# Designing a nanobody against a cupin domain protein

The target was an (S)-ureidoglycine aminohydrolase cupin domain-containing protein from a Planctomycetaceae bacterium.

Target sequence: MSSVTMIHAYQYDLTDFPISPDLIIEGSPKSRIWIHAQSADKKVTHGVWDCTAGRFSWEYEWDEFAVTLEGGVTITPDDGEPITTSPGSFVYFPMGLKVIWQIDEYVKKSFTLRTPQPLEL

Starting nanobody, numbered sequentially along the chain: QVQLQESGGGLVQAGGSLRLSCAASGSTGAIFTMGWYRQAPGKQRELVAAISINRDTKYANSVKGRFTISRDNAANTVYLQMNSLKPEDTAVYYCNVKVLAQGFTIEDYWGQGTQVTVSS

Predicted starting complex, target first:
């Protein structure tokens, strides 16, 4: 009677998820994404994302909860002090947040995001 | 922007088979769902089959058991194997891809369409 799904972190197949050139400030960051599951209404989406070294701007049009799995990133909000993540860091990005991402080598995170409208994958 | 190249349509006798292909290139996001729609003269465009990046499939009731959708994720190509074709399958078949774009929005891209004609 269980509807639980599970996958181990190394068993997902990440798909290229390019960052718009207009957002890139420095370097050639390459990101990838894998979607594990969505809620029934498709407003909550869970997956894994990774990215190589670079610097880019980002705006959150969703709420996002993330846990860093590998590497790390320095995130500088427009109106705040930078934070630097490492494996095990729990991070919340509220909707409307604007930030600069600085990745020195690599970062991988699990994410759970909530979009205002269903994300019809 | 995504460009779609469809192939494999044509004229076939009832009971015959065709295989449609659609290759996607130039993506600015992640291609999650690929599929086929069709439109017969005077009718609305309808879903024929769709396949997710995880290979979950969906079929119109009228084609179940006769059509098989598959995809090659490395090539960003979707295929529709159409067996036991009937005259009512005659339509223009359109490739559709759903791209997860930056900002977590979905963009739909459509092919130009390929004619499938099934003679009785």

Every structure and outcome here is a computed prediction, and none was measured in a laboratory.

## CDR1 and the aromatic contacts of CDR3

The first mutant combined G29N in CDR1 with F104Y in CDR3, and the predicted outcome for engagement of the target was a large loss. In the parent, which at this point was the starting nanobody, G29 only grazed the target's D16 and P18, while F104 lay against its F17, I33, W62, L113 and L119. The mutant could not be placed on the target with confidence. Tyrosine would bring a hydroxyl into that hydrophobic cluster, and asparagine would restrict a backbone that glycine left flexible, so either replacement could have been responsible.

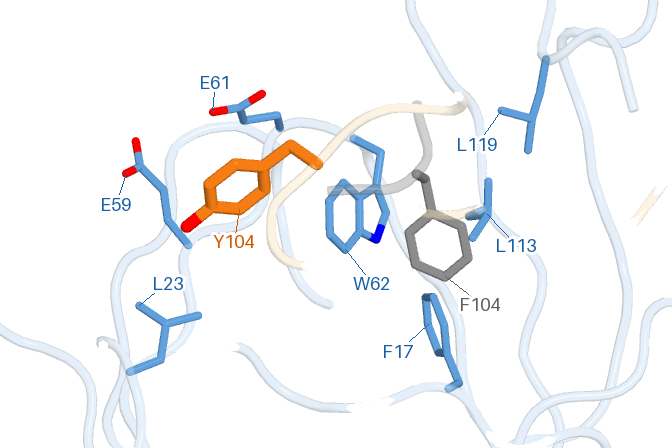
F104Y overlaid on the parent's pose near the target's F17, W62, L113 and L119, with the old side chain gray, the new one orange and target residues blue. Dashes in these pictures mark polar contacts in a single prediction; the text goes by what most predictions agree on, which may be fewer bonds.

Introducing F32L and T105L gave a steep decline in predicted binding. The parent's F32, in CDR1, rested on the target's I33, I35 and L121, bridging a strand and the end of the chain, whereas T105 in CDR3 merely brushed L119. No reliable pose emerged for the mutant. Leucine is hydrophobic but may lack the reach and flat face of the ring at 32, although its effect could not be separated from that of T105L.

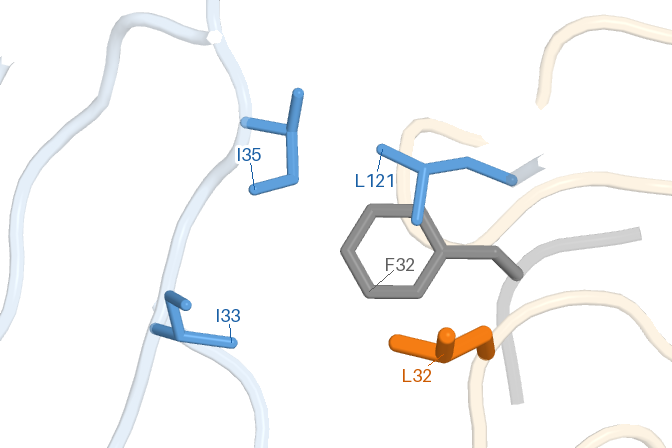
F32L beside the target's I33, I35 and L121.

Computed for G29D with I53V was weaker binding to the target. The parent's I53, in CDR2, leaned on the target's T15, and G29 sat at the fringe near D16 and P18. The mutant's position was too uncertain to read new contacts. An aspartate at 29 might be repelled by the target's D16, and valine, one carbon smaller than isoleucine, might fall short of T15.

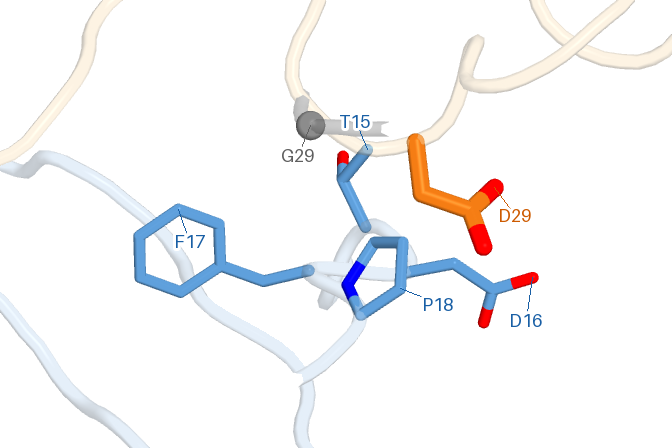
G29D overlaid on the parent's pose, with the target's T15, D16, F17 and P18.

Carrying G29Y and K98Y, the modelled complex appeared far less stable than the parent's. Neither original residue made much contact: G29 skirted the target's D16 and P18, and K98 in CDR3 skirted E120. With both tyrosines present, there was no convincing placement. The old contacts explained little, though a ring at 29 could crowd the loop, and losing the lysine removed a positive charge near the acidic E120.

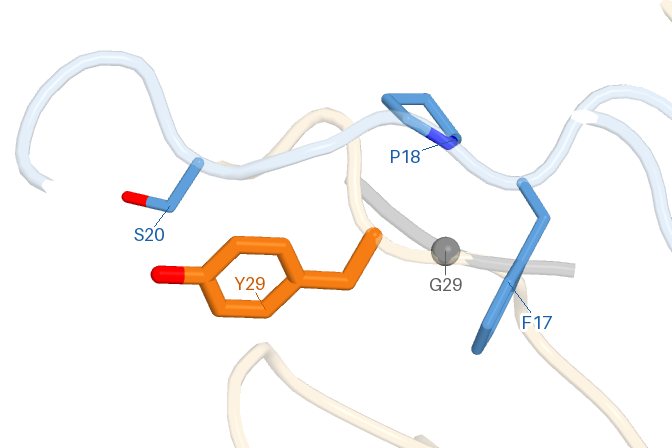
G29Y near the target's F17, P18 and S20.

The model said that G29N with F104I weakened the interface. Again a dependable pose was lacking. Isoleucine kept position 104 hydrophobic, but its compact, branched shape may have fitted poorly where the ring had met the target's F17 and W62. This mutant fell less far than the first, which shared G29N, suggesting that isoleucine was less disruptive than tyrosine in that background. Every mutant at 29 had lost ground, but always alongside another replacement, and the starting nanobody remained the parent.

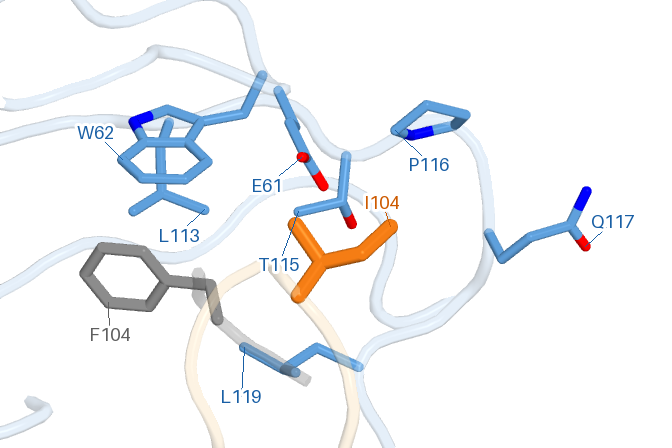
F104I overlaid on the parent's pose, with the target's W62, L113, T115 and L119.

## CDR2 and the middle of CDR3

For N54T with G103E, the predicted outcome for target engagement was a large loss. In the parent, N54 in CDR2 made only glancing contact with the target's W34 and I35, as G103 in CDR3 did with W62. The mutant found no well-defined position. Threonine branches close to the backbone and glutamate adds length and charge, so either might have disturbed its loop, but such faint contacts did not reveal the cause.

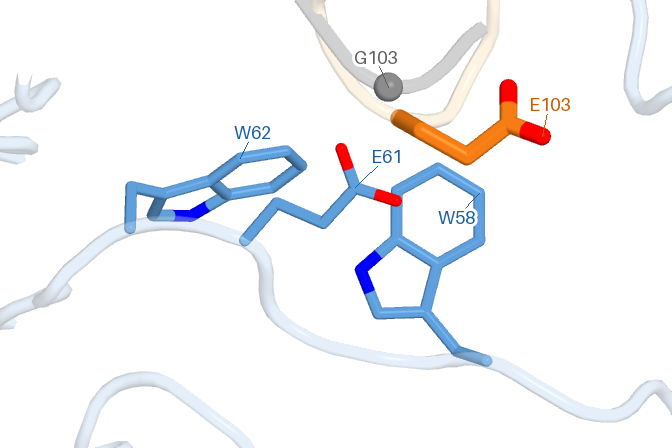
G103E near the target's W58, E61 and W62.

Introducing N54Y and Q102S brought an improvement in predicted binding. Where asparagine had hardly reached the target, Y54 packed against W34 and formed a hydrogen bond to the backbone of I35. In CDR3, Q102 had lain on the target's W58 and hydrogen-bonded to the backbone of S20; the shorter serine kept the packing but gave up the bond. The binder's F104 also lost its packing against L119.

The new contacts made tyrosine the likelier source of the gain, although it was not tested alone. Its ring offers a broad surface to a tryptophan, and its hydroxyl can pair with exposed backbone. This mutant became the parent, carrying both replacements forward.

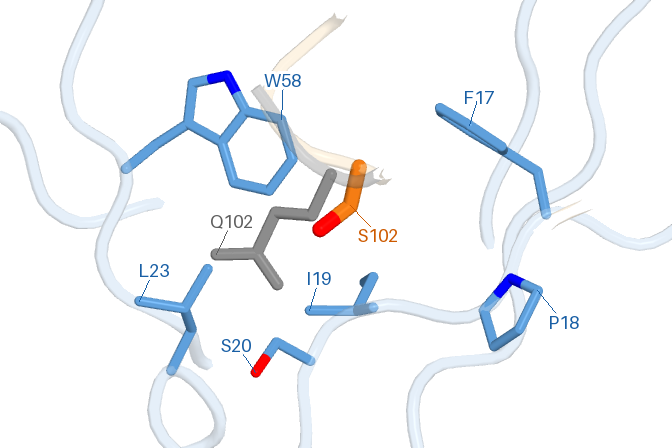
Q102S with the target's I19, S20, L23 and W58.

Computed for Y54L with T105S was much weaker binding. The parent's Y54 engaged the target's W34 and I35, while T105 had only a light touch on L119. No trustworthy pose was obtained. Serine removed just a methyl group from a peripheral residue, whereas leucine removed both the ring and the hydroxyl at 54, which made Y54L the more plausible cause.

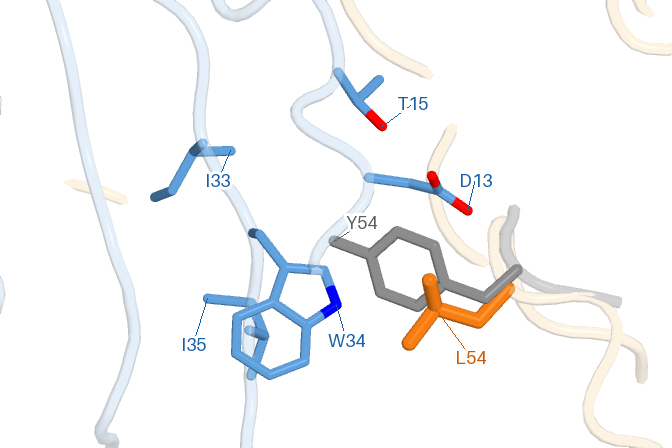
Y54L overlaid on the parent's pose, near the target's I33, W34 and I35.

With Y54I and S102F, the predicted complex looked far less stable than the parent's, and its arrangement was unresolved. Like leucine, isoleucine could supply neither an aromatic face for the target's W34 nor a side-chain hydrogen bond to I35. Phenylalanine also put a rigid ring where the small S102 had nestled against W58, possibly crowding it. Taken together, the mutants at 54 suggested that hydrophobicity alone was not enough there. The parent kept Y54 and S102.

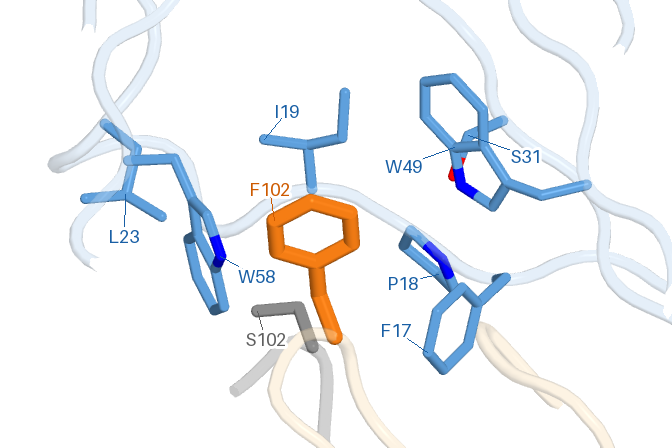
S102F among the target's F17, I19, L23, W49 and W58.

## CDR3 and CDR1 around the target's F17

According to the model, F104L with T105I weakened the interface. The parent's F104 contacted the target's F17, I33, W62 and L113; leucine held on to W62 and L113 but no longer packed against F17 or I33. I105 made no consistent contact, where threonine had brushed L119. Elsewhere, the binder's L100 lost its packing on L119, while S102 gained a hydrogen bond to the backbone of S20.

That bond evidently did not make up for the losses. A reasonable inference was that the cluster needed the full span of a phenyl ring, which also fitted the earlier result with isoleucine at 104.

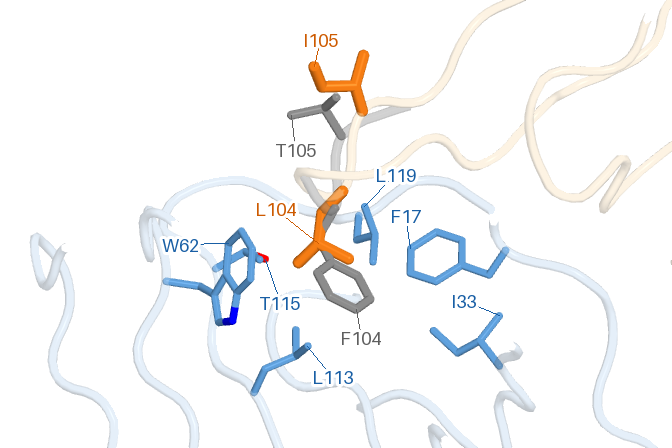
F104L and T105I with the target's F17, I33, W62, L113 and L119.

The outcome of A30L with A101V was an improvement in predicted engagement. In CDR1, A30 had only skimmed the target's D16 and F17, and the longer leucine packed against T15. In CDR3, V101 stayed as marginal to F17 as alanine had been. Added nonpolar contact with the threonine may have helped, though valine could also have stiffened its loop. Both replacements passed into the new parent.

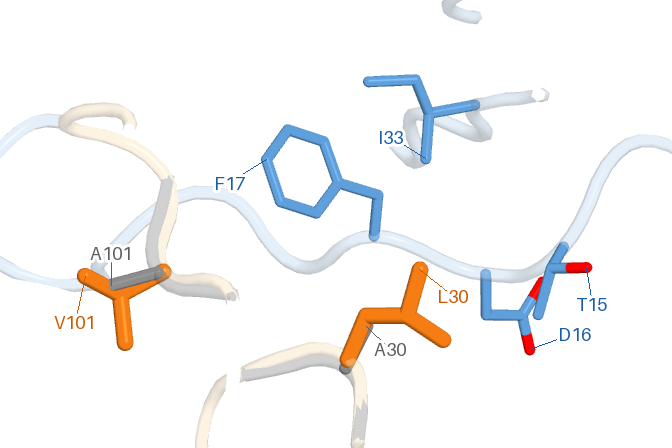
A30L and A101V near the target's T15, D16, F17 and I33.

## CDR3 along W62 and the target's C-terminal tail

Introducing G103S and I106V improved predicted binding. S103 grazed the target's W62 just as glycine had, and V106 lay along L119, E120 and L121 just as isoleucine had. The contacts therefore did not explain the gain. Serine may have limited the loop's freedom, or valine may have sat more comfortably against the tail. This mutant became the parent.

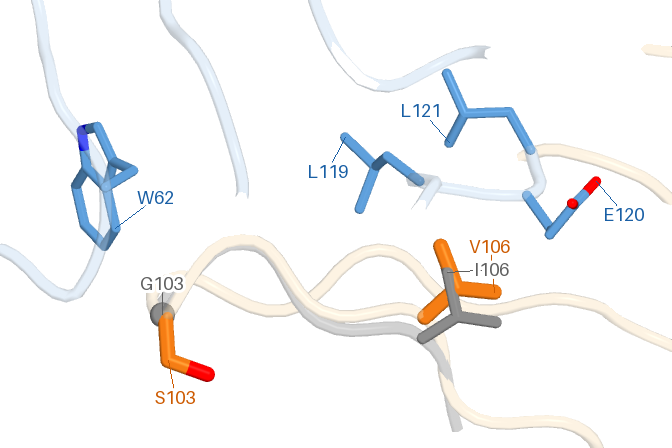
I106V and G103S with the target's W62, L119, E120 and L121.

For K98G with S103G, the computed binding was far weaker. The parent's K98 lay at the edge of the target's E120 and L121, and S103 at the edge of W62. The mutant could not be positioned reliably. Earlier parents had adopted a clear pose with glycine at 103, so suspicion fell mainly on K98G, or on the two glycines together loosening CDR3. Both mutants lacking the lysine had fared badly, hinting at a role in charge or loop support beyond its slight contacts.

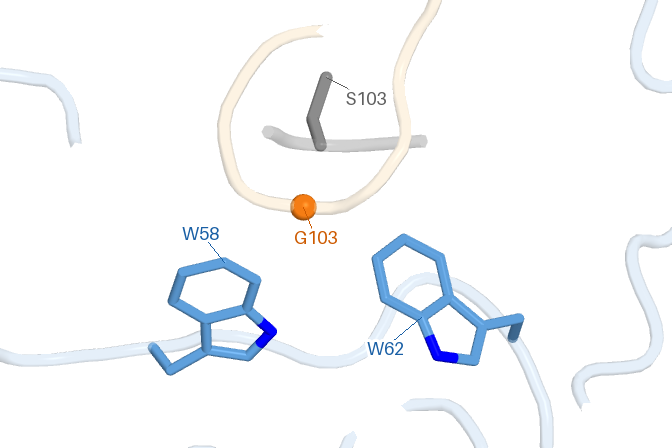
S103G near the target's W58 and W62.

Carrying T28D and T105N, the modelled complex appeared about as stable as the parent's. In CDR1, D28 brushed the target's P18 as threonine had. N105 kept the faint contact with L119 and came marginally within reach of E61. Both positions seemed peripheral enough to accept these polar residues, but with no gain the parent was retained.

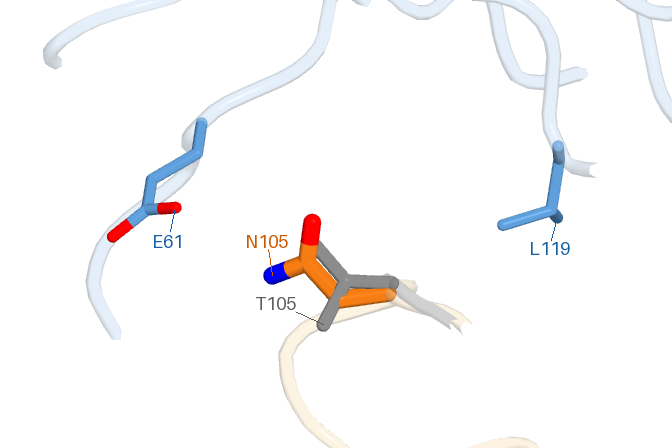
T105N beside the target's E61 and L119.

The model said that S102D with S103D left the interface about as strong as before. D102 preserved serine's packing on the target's W58 and added hydrogen bonds to the backbone and side chain of S20. D103, like serine, hardly met W62. Burying a carboxylate means stripping water from it, a cost that may have cancelled the benefit of the new bonds. Neither aspartate was kept.

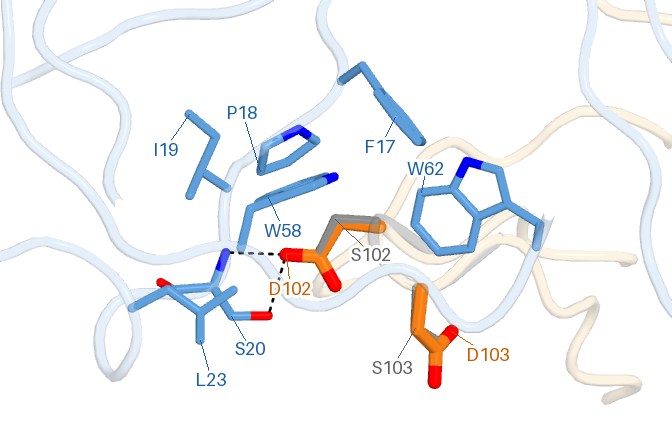
S102D and S103D with the target's S20, W58 and W62.

For L100V with V106A, the predicted outcome was a large loss of engagement. The parent's L100 fitted against the target's F17, L119 and L121, and V106 covered L119, E120 and L121. The mutant had no credible pose. Both replacements shortened hydrophobic side chains facing the same tail, probably leaving too little surface to hold it, although their separate shares were unknown.

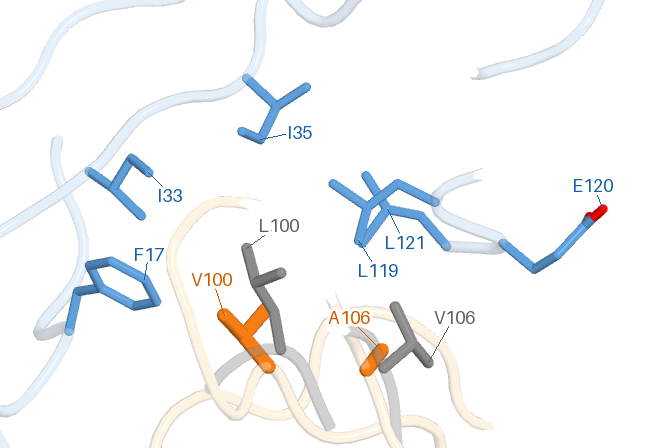
L100V and V106A overlaid on the parent's pose, with the target's F17, L119, E120 and L121.

## What the target wants from a binder

The best design was the parent established by G103S and I106V, which also carried A30L, N54Y, A101V and Q102S. Its predicted binding was far better than that of the starting nanobody, though the modelled interface was only moderately confident.

Final sequence: QVQLQESGGGLVQAGGSLRLSCAASGSTGLIFTMGWYRQAPGKQRELVAAISIYRDTKYANSVKGRFTISRDNAANTVYLQMNSLKPEDTAVYYCNVKVLVSSFTVEDYWGQGTQVTVSS

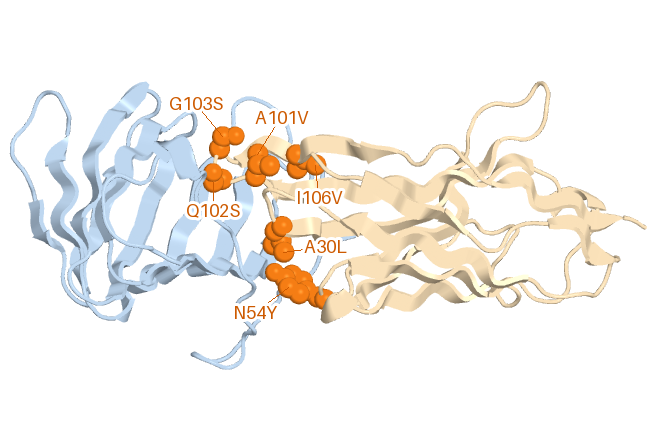
The final complex, with the target pale blue, the binder pale orange and side chains that differ from the start as orange spheres.

The predictions favored a mostly hydrophobic interface built around aromatic residues. On the binder, they favored phenylalanine at 104 for the target's F17, I33, W62 and L113, phenylalanine at 32 for I35 and L121, and tyrosine at 54 for packing on W34 and bonding to the backbone of I35. Medium-sized aliphatic residues completed the surface: I53 on the target's T15, L100 between F17 and the tail, and V106 along L119 to L121. A small polar residue suited 102, beside W58, where extra hydrogen bonds to S20 came with no net gain.

The predictions also favored keeping G29 and K98 and adopting L30, V101 and S103, although none made firm contact in the final model. Since replacements always came in pairs, these preferences remained inferences. The changes to avoid were trading the aromatic rings for aliphatic side chains, putting tyrosine at 104 or a bulky ring at 102, and shortening L100 and V106 together.